Mutations at a nanobody interface with a Bacillaceae acylphosphatase

The chemical problem at this site on acylphosphatase was to cover an uneven, largely nonpolar surface while accommodating the polar groups within it. Its loops presented glycines, prolines, a valine, a phenylalanine and two positively charged side chains, and a helix added two aromatic rings. The binder was a nanobody of 121 residues. All structures and outcomes described here were computed, and they reflect a model's reading of the interface with no laboratory measurement behind them.

Target sequence: MECWLMKVYGRVQGVGFRYFTQTEALTLNINGWAKNEDDGTVTVYAIGTASSLEAFLTKVETGPPFAKVKKVTVNKQEEWTNPSTFQIR

Starting nanobody: QVQLVESGGGLVQAGDSLRLSCAASGLTFDNNVLGWFRQAPGREREFVASILWSGKTWYGTDSVKGRFAISRDNAKNTMYLQMNSLKPEDTAVYYCAALDYYTPTDYNEYWGQGTQVTVSS

The two are predicted to dock like this:
């Protein structure tokens, strides 16, 4: 199990991105959360197996139809807590 | 020139249903992504639903997903939003939008002028 903190850049707010991310996370057994940030980015905190997180990153890079993802940065976390589900914040 | 025109809004009671329509001119609904957005007074515009040319749909929240249904009828060049179990918090101006692709990755983006939906308690 790993924890990835992702920052998603582009047209990613107001386009259903967090709901899309939650839907994909539940399908892939990813716990965590997605949050709109004041700078226009979305932060995604994701916990799962390495293979599931790799698949999840591909979905995040694609986004829902009205989104336009320019970049996703990934920072692997050394200390983390495992939430019981995937939340929209 | 492309125009998207919403209709079907109005004043209704909580618990009622409404069906919004979005008719296009200057643009043929075919290989495009269509969507509905809404904006309540003093709030940012928020995503409600979208539908791809394949018929695949996306919704903005669980509350909307359980009550609203987006659909498209390409033969009539029209998109719909069926809104059931309406609540006062659904009160907003509803806008249709279209992403009209001219390459696999690039598109022109079009917006309607909006239709008012008011839900009284």

Residues were numbered sequentially along each chain, without an antibody numbering scheme. In the starting model, the nanobody's Val33, Phe37, Ser50, Ala97 and Leu99 surrounded the target's Phe66. Its Val33, Leu52 and Trp58 lay against the target's Pro65, with Trp58 also reaching Phe20, and its Phe47 covered Val15 and Gly16. The nanobody's Asp62 and Lys65 formed hydrogen bonds with the target's Tyr19, and its Glu109 made a salt bridge with Arg11. Each round mutated the best design so far, called the parent.

Round 1. With tryptophan in place of Leu34, tyrosine in place of Gly35 and tryptophan in place of Leu52, predicted affinity was lower. In the parent, the two CDR1 residues had only grazed the target's Phe66, while Leu52 in CDR2 rested on Pro65. The variant could not be placed reliably on the target, so its contacts were unknown. Three added aromatic side chains may have crowded this loop, and the starting design remained the parent.

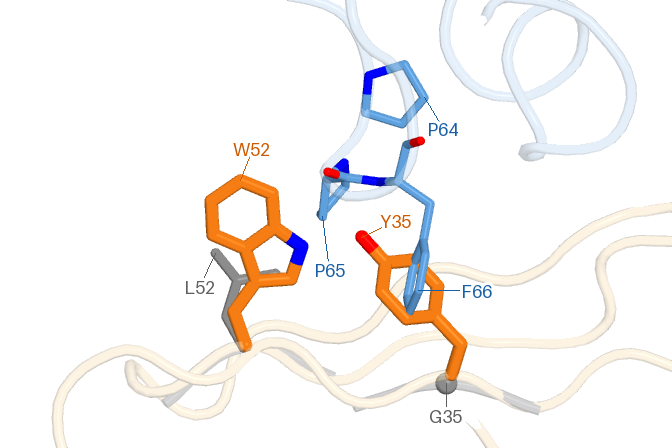
Tryptophan in place of Leu52 and tyrosine in place of Gly35, overlaid on the parent's pose near Pro64, Pro65 and Phe66, with old side chains gray, new ones orange and target residues blue. Dashes in these pictures mark polar contacts in a single prediction; the description keeps to bonds found in a majority of the models.

Round 2. Threonine in place of Leu52, leucine in place of Trp58 and isoleucine in place of Leu99 lowered predicted affinity. The original residues had covered the target's Pro65, Phe20 and Phe66 between them, and the variant had no dependable pose. Both CDR2 mutations removed nonpolar surface beside Pro65, a plausible cost, although the CDR3 mutation at 99 could also have contributed. None was kept.

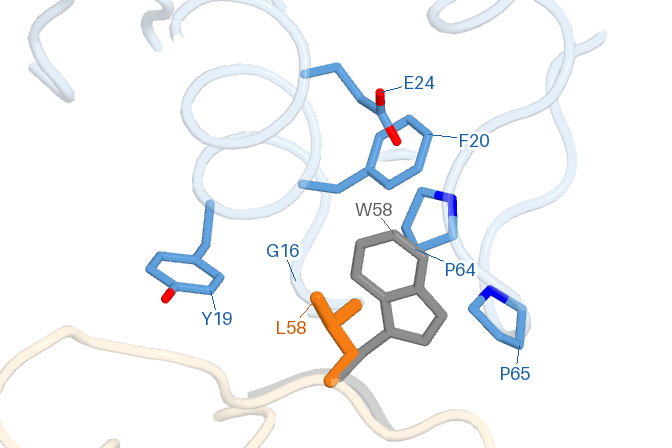
Leucine in place of Trp58, overlaid on the parent's pose near the target's Tyr19, Phe20, Pro64 and Pro65.

Round 3. Methionine in place of Leu34 and arginine in place of Ser50 gave a lower predicted affinity. Ser50 in CDR2 had sat directly against the target's Phe66, whereas Leu34 was peripheral. The model settled on no clear arrangement for the variant, which was dropped. A long, charged arginine may have been hard to house where a small serine had met the ring.

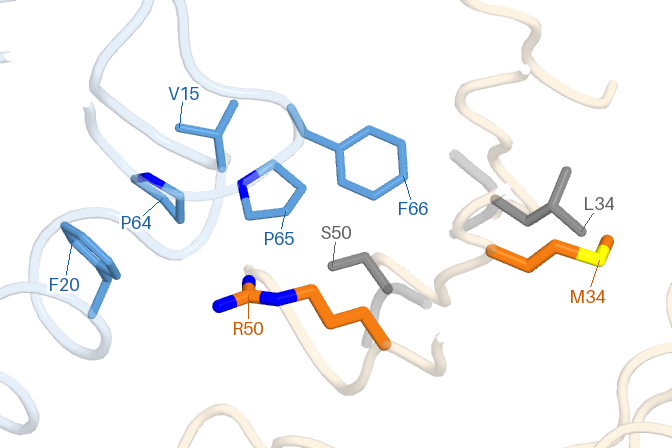
Arginine in place of Ser50 and methionine in place of Leu34, with the target's Val15, Pro65 and Phe66.

Round 4. For tyrosine in place of Gly35, tryptophan in place of Leu52 and arginine in place of Ala97, predicted affinity was lower. Ala97 in CDR3 had offered a methyl group to the target's Phe66, which Gly35 skimmed, and Leu52 had met Pro65. The new pose was uncertain. This variant shared two mutations with round 1, again suggesting excess bulk without identifying its source, and the parent was retained.

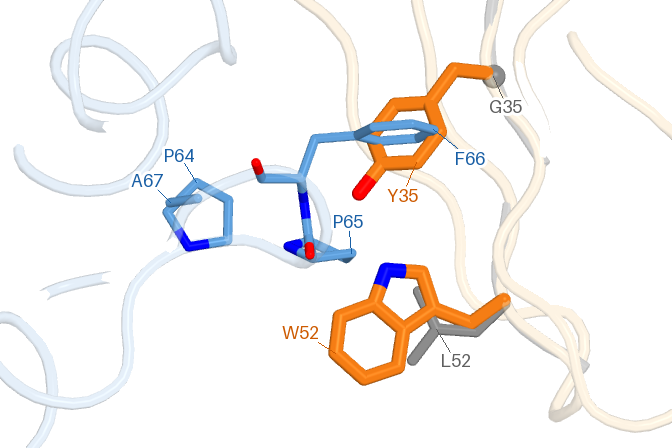
Tryptophan in place of Leu52 and tyrosine in place of Gly35, overlaid on the parent's pose beside the target's Pro65, Phe66 and Ala67.

Round 5. The combination of isoleucine in place of Val33, threonine in place of Ala97 and lysine in place of Leu99 had a lower predicted affinity. All three original residues had made nonpolar contact with the target's Phe66, and Val33 in CDR1 also touched Pro65. No trustworthy complex emerged, and the mutations were discarded. A hydroxyl and a positive charge may have suited the ring's surroundings less well than plain hydrocarbon.

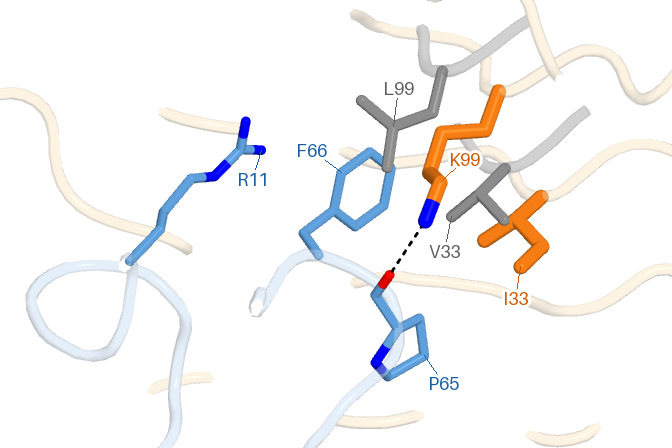
Lysine in place of Leu99 and isoleucine in place of Val33, with the target's Arg11, Pro65 and Phe66.

Round 6. Tyrosine in place of Leu34, arginine in place of Ser50 and glycine in place of Leu99 left predicted affinity lower than the parent's. Ser50 and Leu99 had both lined the space holding the target's Phe66, with Leu34 at its margin. The variant's position was unresolved, but it plausibly crowded one part of that lining while stripping another. It was not carried forward.

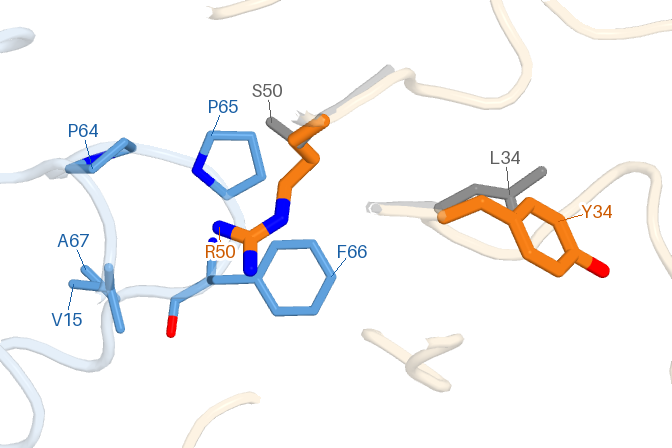
Arginine in place of Ser50 and tyrosine in place of Leu34, overlaid on the parent's pose near the target's Val15, Pro65 and Phe66.

Round 7. With glutamine in place of Val33 and isoleucine in place of Leu34, predicted affinity came out lower. Val33 had spanned the target's Pro65 and Phe66, while Leu34 made only a glancing contact with Phe66. The variant lacked a credible pose. Neither target side chain could offer a hydrogen bond to the glutamine amide, which may have mattered, and the starting design stayed as parent.

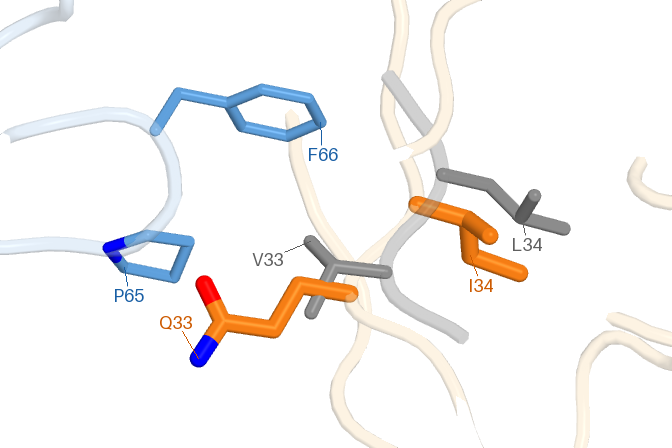
Glutamine in place of Val33 and isoleucine in place of Leu34, beside the target's Pro65 and Phe66.

Round 8. With serine in place of Phe29 and tryptophan in place of Tyr59, predicted affinity was much higher. Position 29 in CDR1 had no persistent target contact before or after. In CDR2, Tyr59 had merely brushed the target's Tyr19, whereas the broader indole of Trp59 lay against it. Elsewhere, the nanobody's Trp58 exchanged Phe20 for Pro64, and its Leu99 gained Pro65 as Leu52 loosened from that residue. Better aromatic packing was a likely contributor, though the two mutations were not tested apart. This variant became the parent.

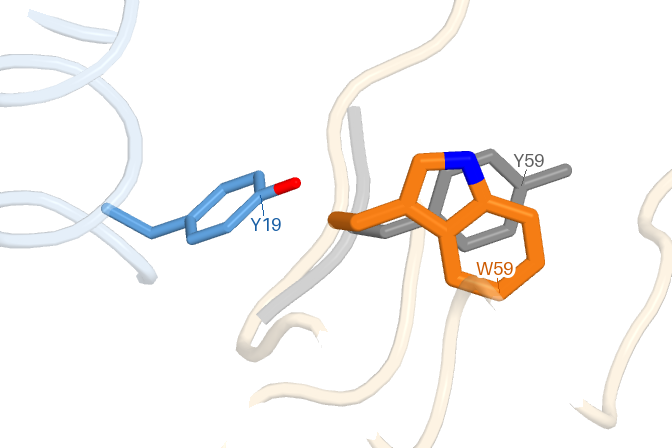
Tryptophan in place of Tyr59, beside the target's Tyr19.

Round 9. Leucine in place of Val33, leucine in place of Ser50 and threonine in place of Glu109 made predicted affinity much lower. The parent had used Val33 against the target's Pro65, Ser50 against Phe66 and Glu109, in CDR3, to pair with Arg11. The variant could not be positioned with confidence and was rejected. Threonine could not supply the negative charge, and the leucines may have overfilled their sites.

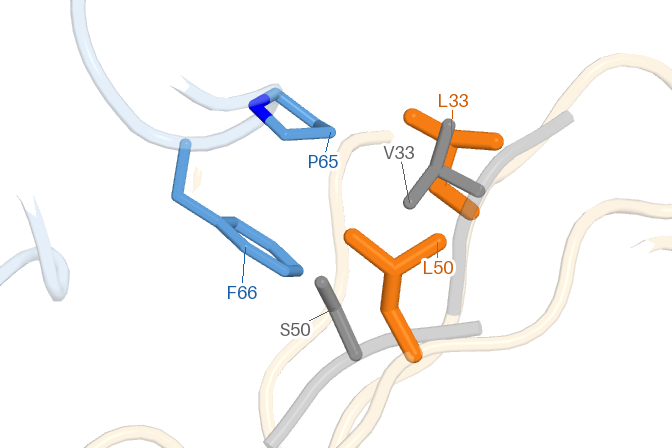
Leucine in place of both Ser50 and Val33, with the target's Pro65 and Phe66.

Round 10. Phenylalanine in place of Trp58 and phenylalanine in place of Tyr102 gave a higher predicted affinity. Trp58 had covered the target's Pro64 and Pro65; Phe58 kept Pro65 and met Phe20 instead of Pro64. Residue 102 in CDR3 made no lasting target contact in either form. An aromatic face remained available to the proline ring, but the contacts did not establish which mutation helped. Both passed into the new parent.

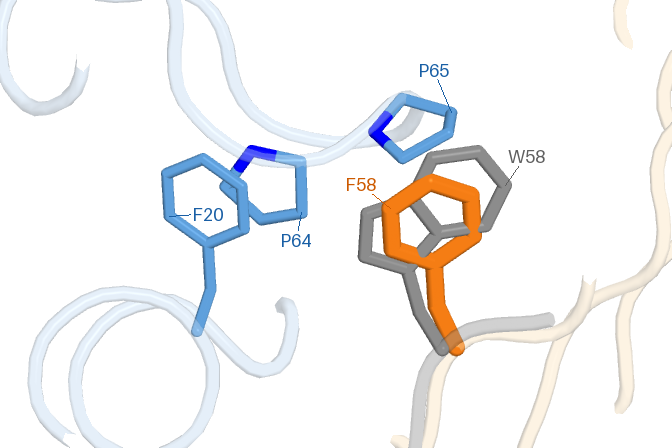
Phenylalanine in place of Trp58, with the target's Phe20, Pro64 and Pro65.

Round 11. With phenylalanine in place of Ser50 and aspartate in place of Glu109, predicted affinity was far lower. The parent's contacts here had been with the target's Phe66 and Arg11, respectively, and the variant's could not be assigned reliably. Every larger residue tried at 50 had accompanied an uncertain pose, suggesting limited room. Aspartate preserved the charge but, being one carbon shorter, may have reached Arg11 poorly. The parent was unchanged.

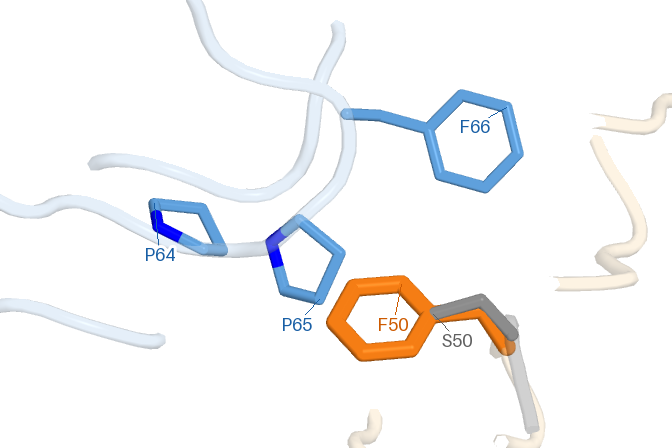
Phenylalanine in place of Ser50, near the target's Pro64, Pro65 and Phe66.

Round 12. Glutamate in place of Gly35, serine in place of Phe58 and aspartate in place of Glu109 sharply lowered predicted affinity. The mutations put a charge at the edge of the target's Phe66, removed the ring covering Phe20 and Pro65, and shortened the partner of Arg11. Any of these could have been costly, and the doubtful pose did not distinguish among them. All three were abandoned.

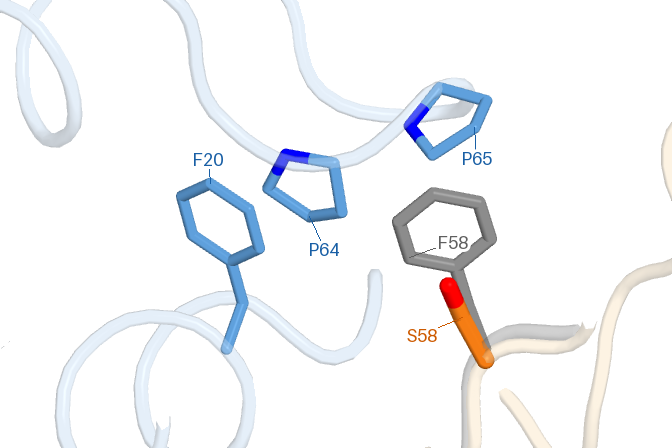
Serine in place of Phe58, overlaid on the parent's pose near the target's Phe20, Pro64 and Pro65.

Round 13. For leucine in place of Phe58 and isoleucine in place of Leu99, predicted affinity was much lower. Leu58 still met the target's Phe20 but lost Pro65, while Ile99 retained both of leucine's partners, Pro65 and Phe66. The loss suggested that a flat aromatic face covered the proline better than a branched aliphatic chain, although altered branching at 99 may also have counted. Neither mutation was kept.

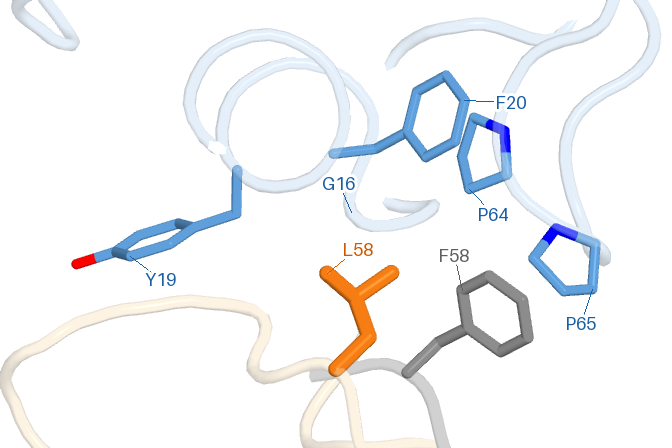
Leucine in place of Phe58, with the target's Tyr19, Phe20, Pro64 and Pro65.

Round 14. Histidine in place of Phe58 and tyrosine in place of Trp59 gave a far lower predicted affinity. His58 preserved contact with the target's Phe20 and Pro65, but through a smaller, more polar ring. Tyr59 again only skimmed Tyr19. This agreed with the reading of round 8, that tryptophan reached Tyr19 better, without excluding a cost from histidine. The round 10 design remained the parent.

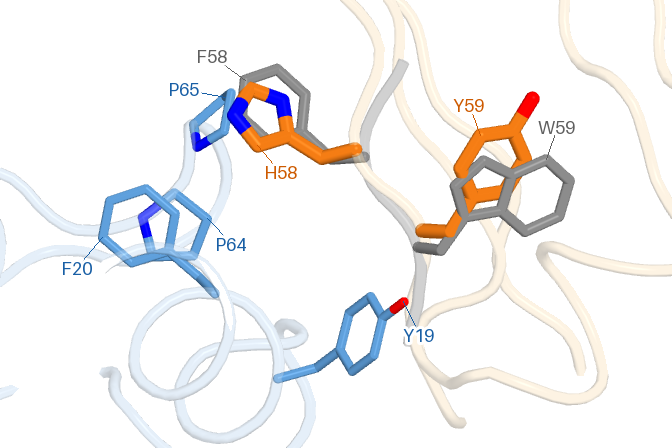
Histidine in place of Phe58 and tyrosine in place of Trp59, with the target's Tyr19, Phe20 and Pro65.

Round 15. With serine in place of Leu52, arginine in place of Trp53 and tryptophan in place of Phe58, predicted affinity was higher. Among these CDR2 residues, Ser52 gave up a faint contact with the target's Pro65, and position 53 had no stable target contact either way. Trp58 covered Pro64 and Pro65 instead of Phe20 and Pro65. Because the opposite exchange at 58 had also accompanied a gain, both rings appeared acceptable, and the contacts left the improvement unexplained. All three mutations were carried forward.

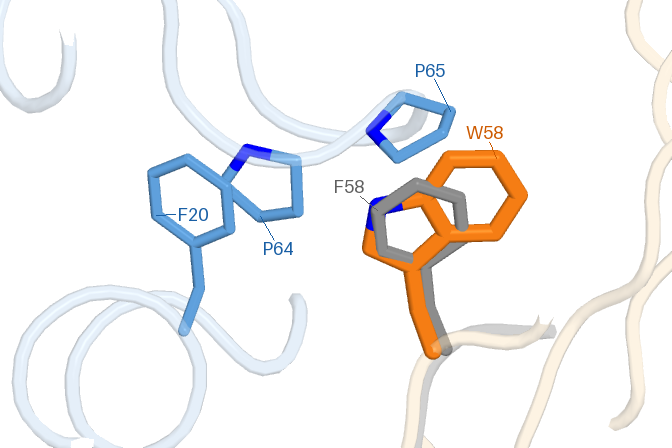
Tryptophan in place of Phe58, with the target's Phe20, Pro64 and Pro65.

Round 16. Phenylalanine in place of Trp59 and methionine in place of Leu99 lowered predicted affinity. Phe59 still lay against the target's Tyr19, and Met99 kept Phe66 but lost Pro65. The nanobody gained a hydrogen bond from Tyr101 to the Pro65 backbone and a salt bridge from Glu109 to the target's Lys68. These apparently did not offset the smaller ring or the lost packing, and the parent was retained.

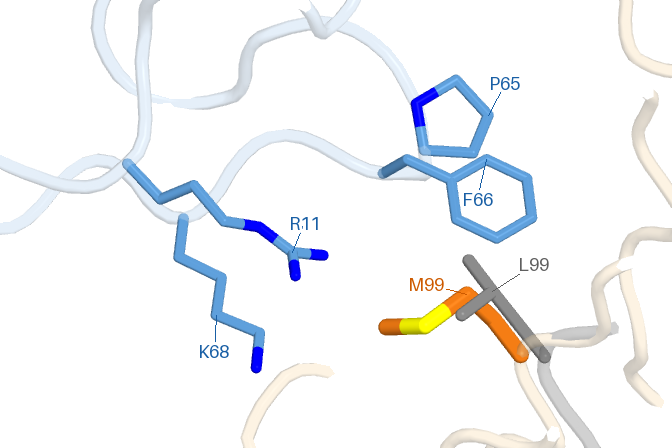
Methionine in place of Leu99, with the target's Arg11, Pro65, Phe66 and Lys68.

Round 17. With methionine in place of Ala97 and histidine in place of Leu99, predicted affinity was lower. Both new residues contacted the target's Phe66, but position 99 again lost Pro65. The nanobody's Val33 and Phe47 gained contact with Phe66, and its Tyr101 bonded to the Pro65 backbone. Additional contacts thus did not ensure a better fit, perhaps because histidine was too polar or methionine too large. The variant was set aside.

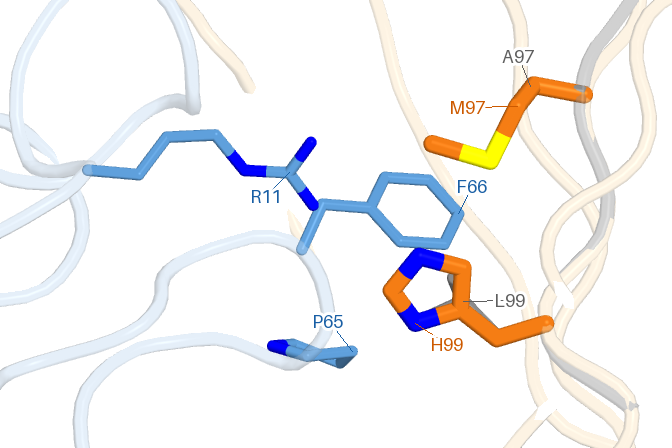
Histidine in place of Leu99 and methionine in place of Ala97, with the target's Arg11, Pro65 and Phe66.

The best design overall came from round 15. Its predicted affinity was much higher than that of the starting nanobody, and its interface was modelled with confidence. It carried serine in place of Phe29, serine in place of Leu52, arginine in place of Trp53, tryptophan in place of Tyr59 and phenylalanine in place of Tyr102, with position 58 back at tryptophan.

Final nanobody: QVQLVESGGGLVQAGDSLRLSCAASGLTSDNNVLGWFRQAPGREREFVASISRSGKTWWGTDSVKGRFAISRDNAKNTMYLQMNSLKPEDTAVYYCAALDYFTPTDYNEYWGQGTQVTVSS

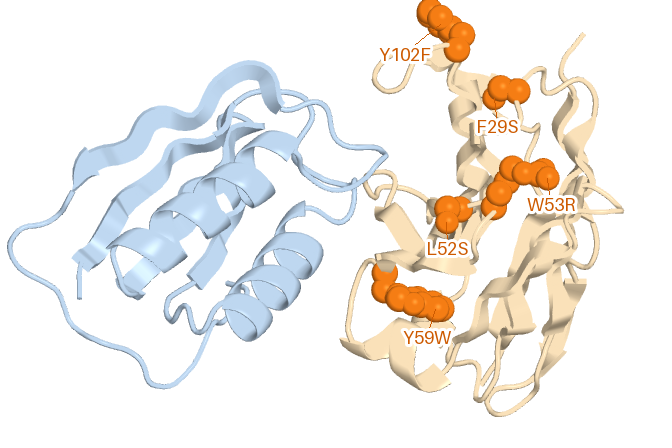
The whole final complex, with the target pale blue, the nanobody pale orange and side chains differing from the start shown as orange spheres.

For this target, the predictions favored a close-fitting, mostly nonpolar pocket for Phe66, built from the nanobody's Phe37, small residues at 50 and 97, and Leu99, with Gly35 left unfilled. The target's Pro65 was best served by Val33, Leu99 and a large nonpolar aromatic at 58, either tryptophan or phenylalanine. At the target's Tyr19, the favored arrangement was Trp59 with a hydrogen bond from Asp62. The nanobody's Phe47 covered Val15 and Gly16 and made a backbone hydrogen bond to Gly14, its Tyr107 lay against Lys68, and a full-length glutamate at 109 paired with Arg11. Since mutations were always tested in groups, each preference remained an inference. The predictions argued against adding bulk or charge around the target's Phe66, placing aliphatic or polar residues at the nanobody's position 58, shrinking Trp59, replacing Leu99, and shortening or neutralizing Glu109.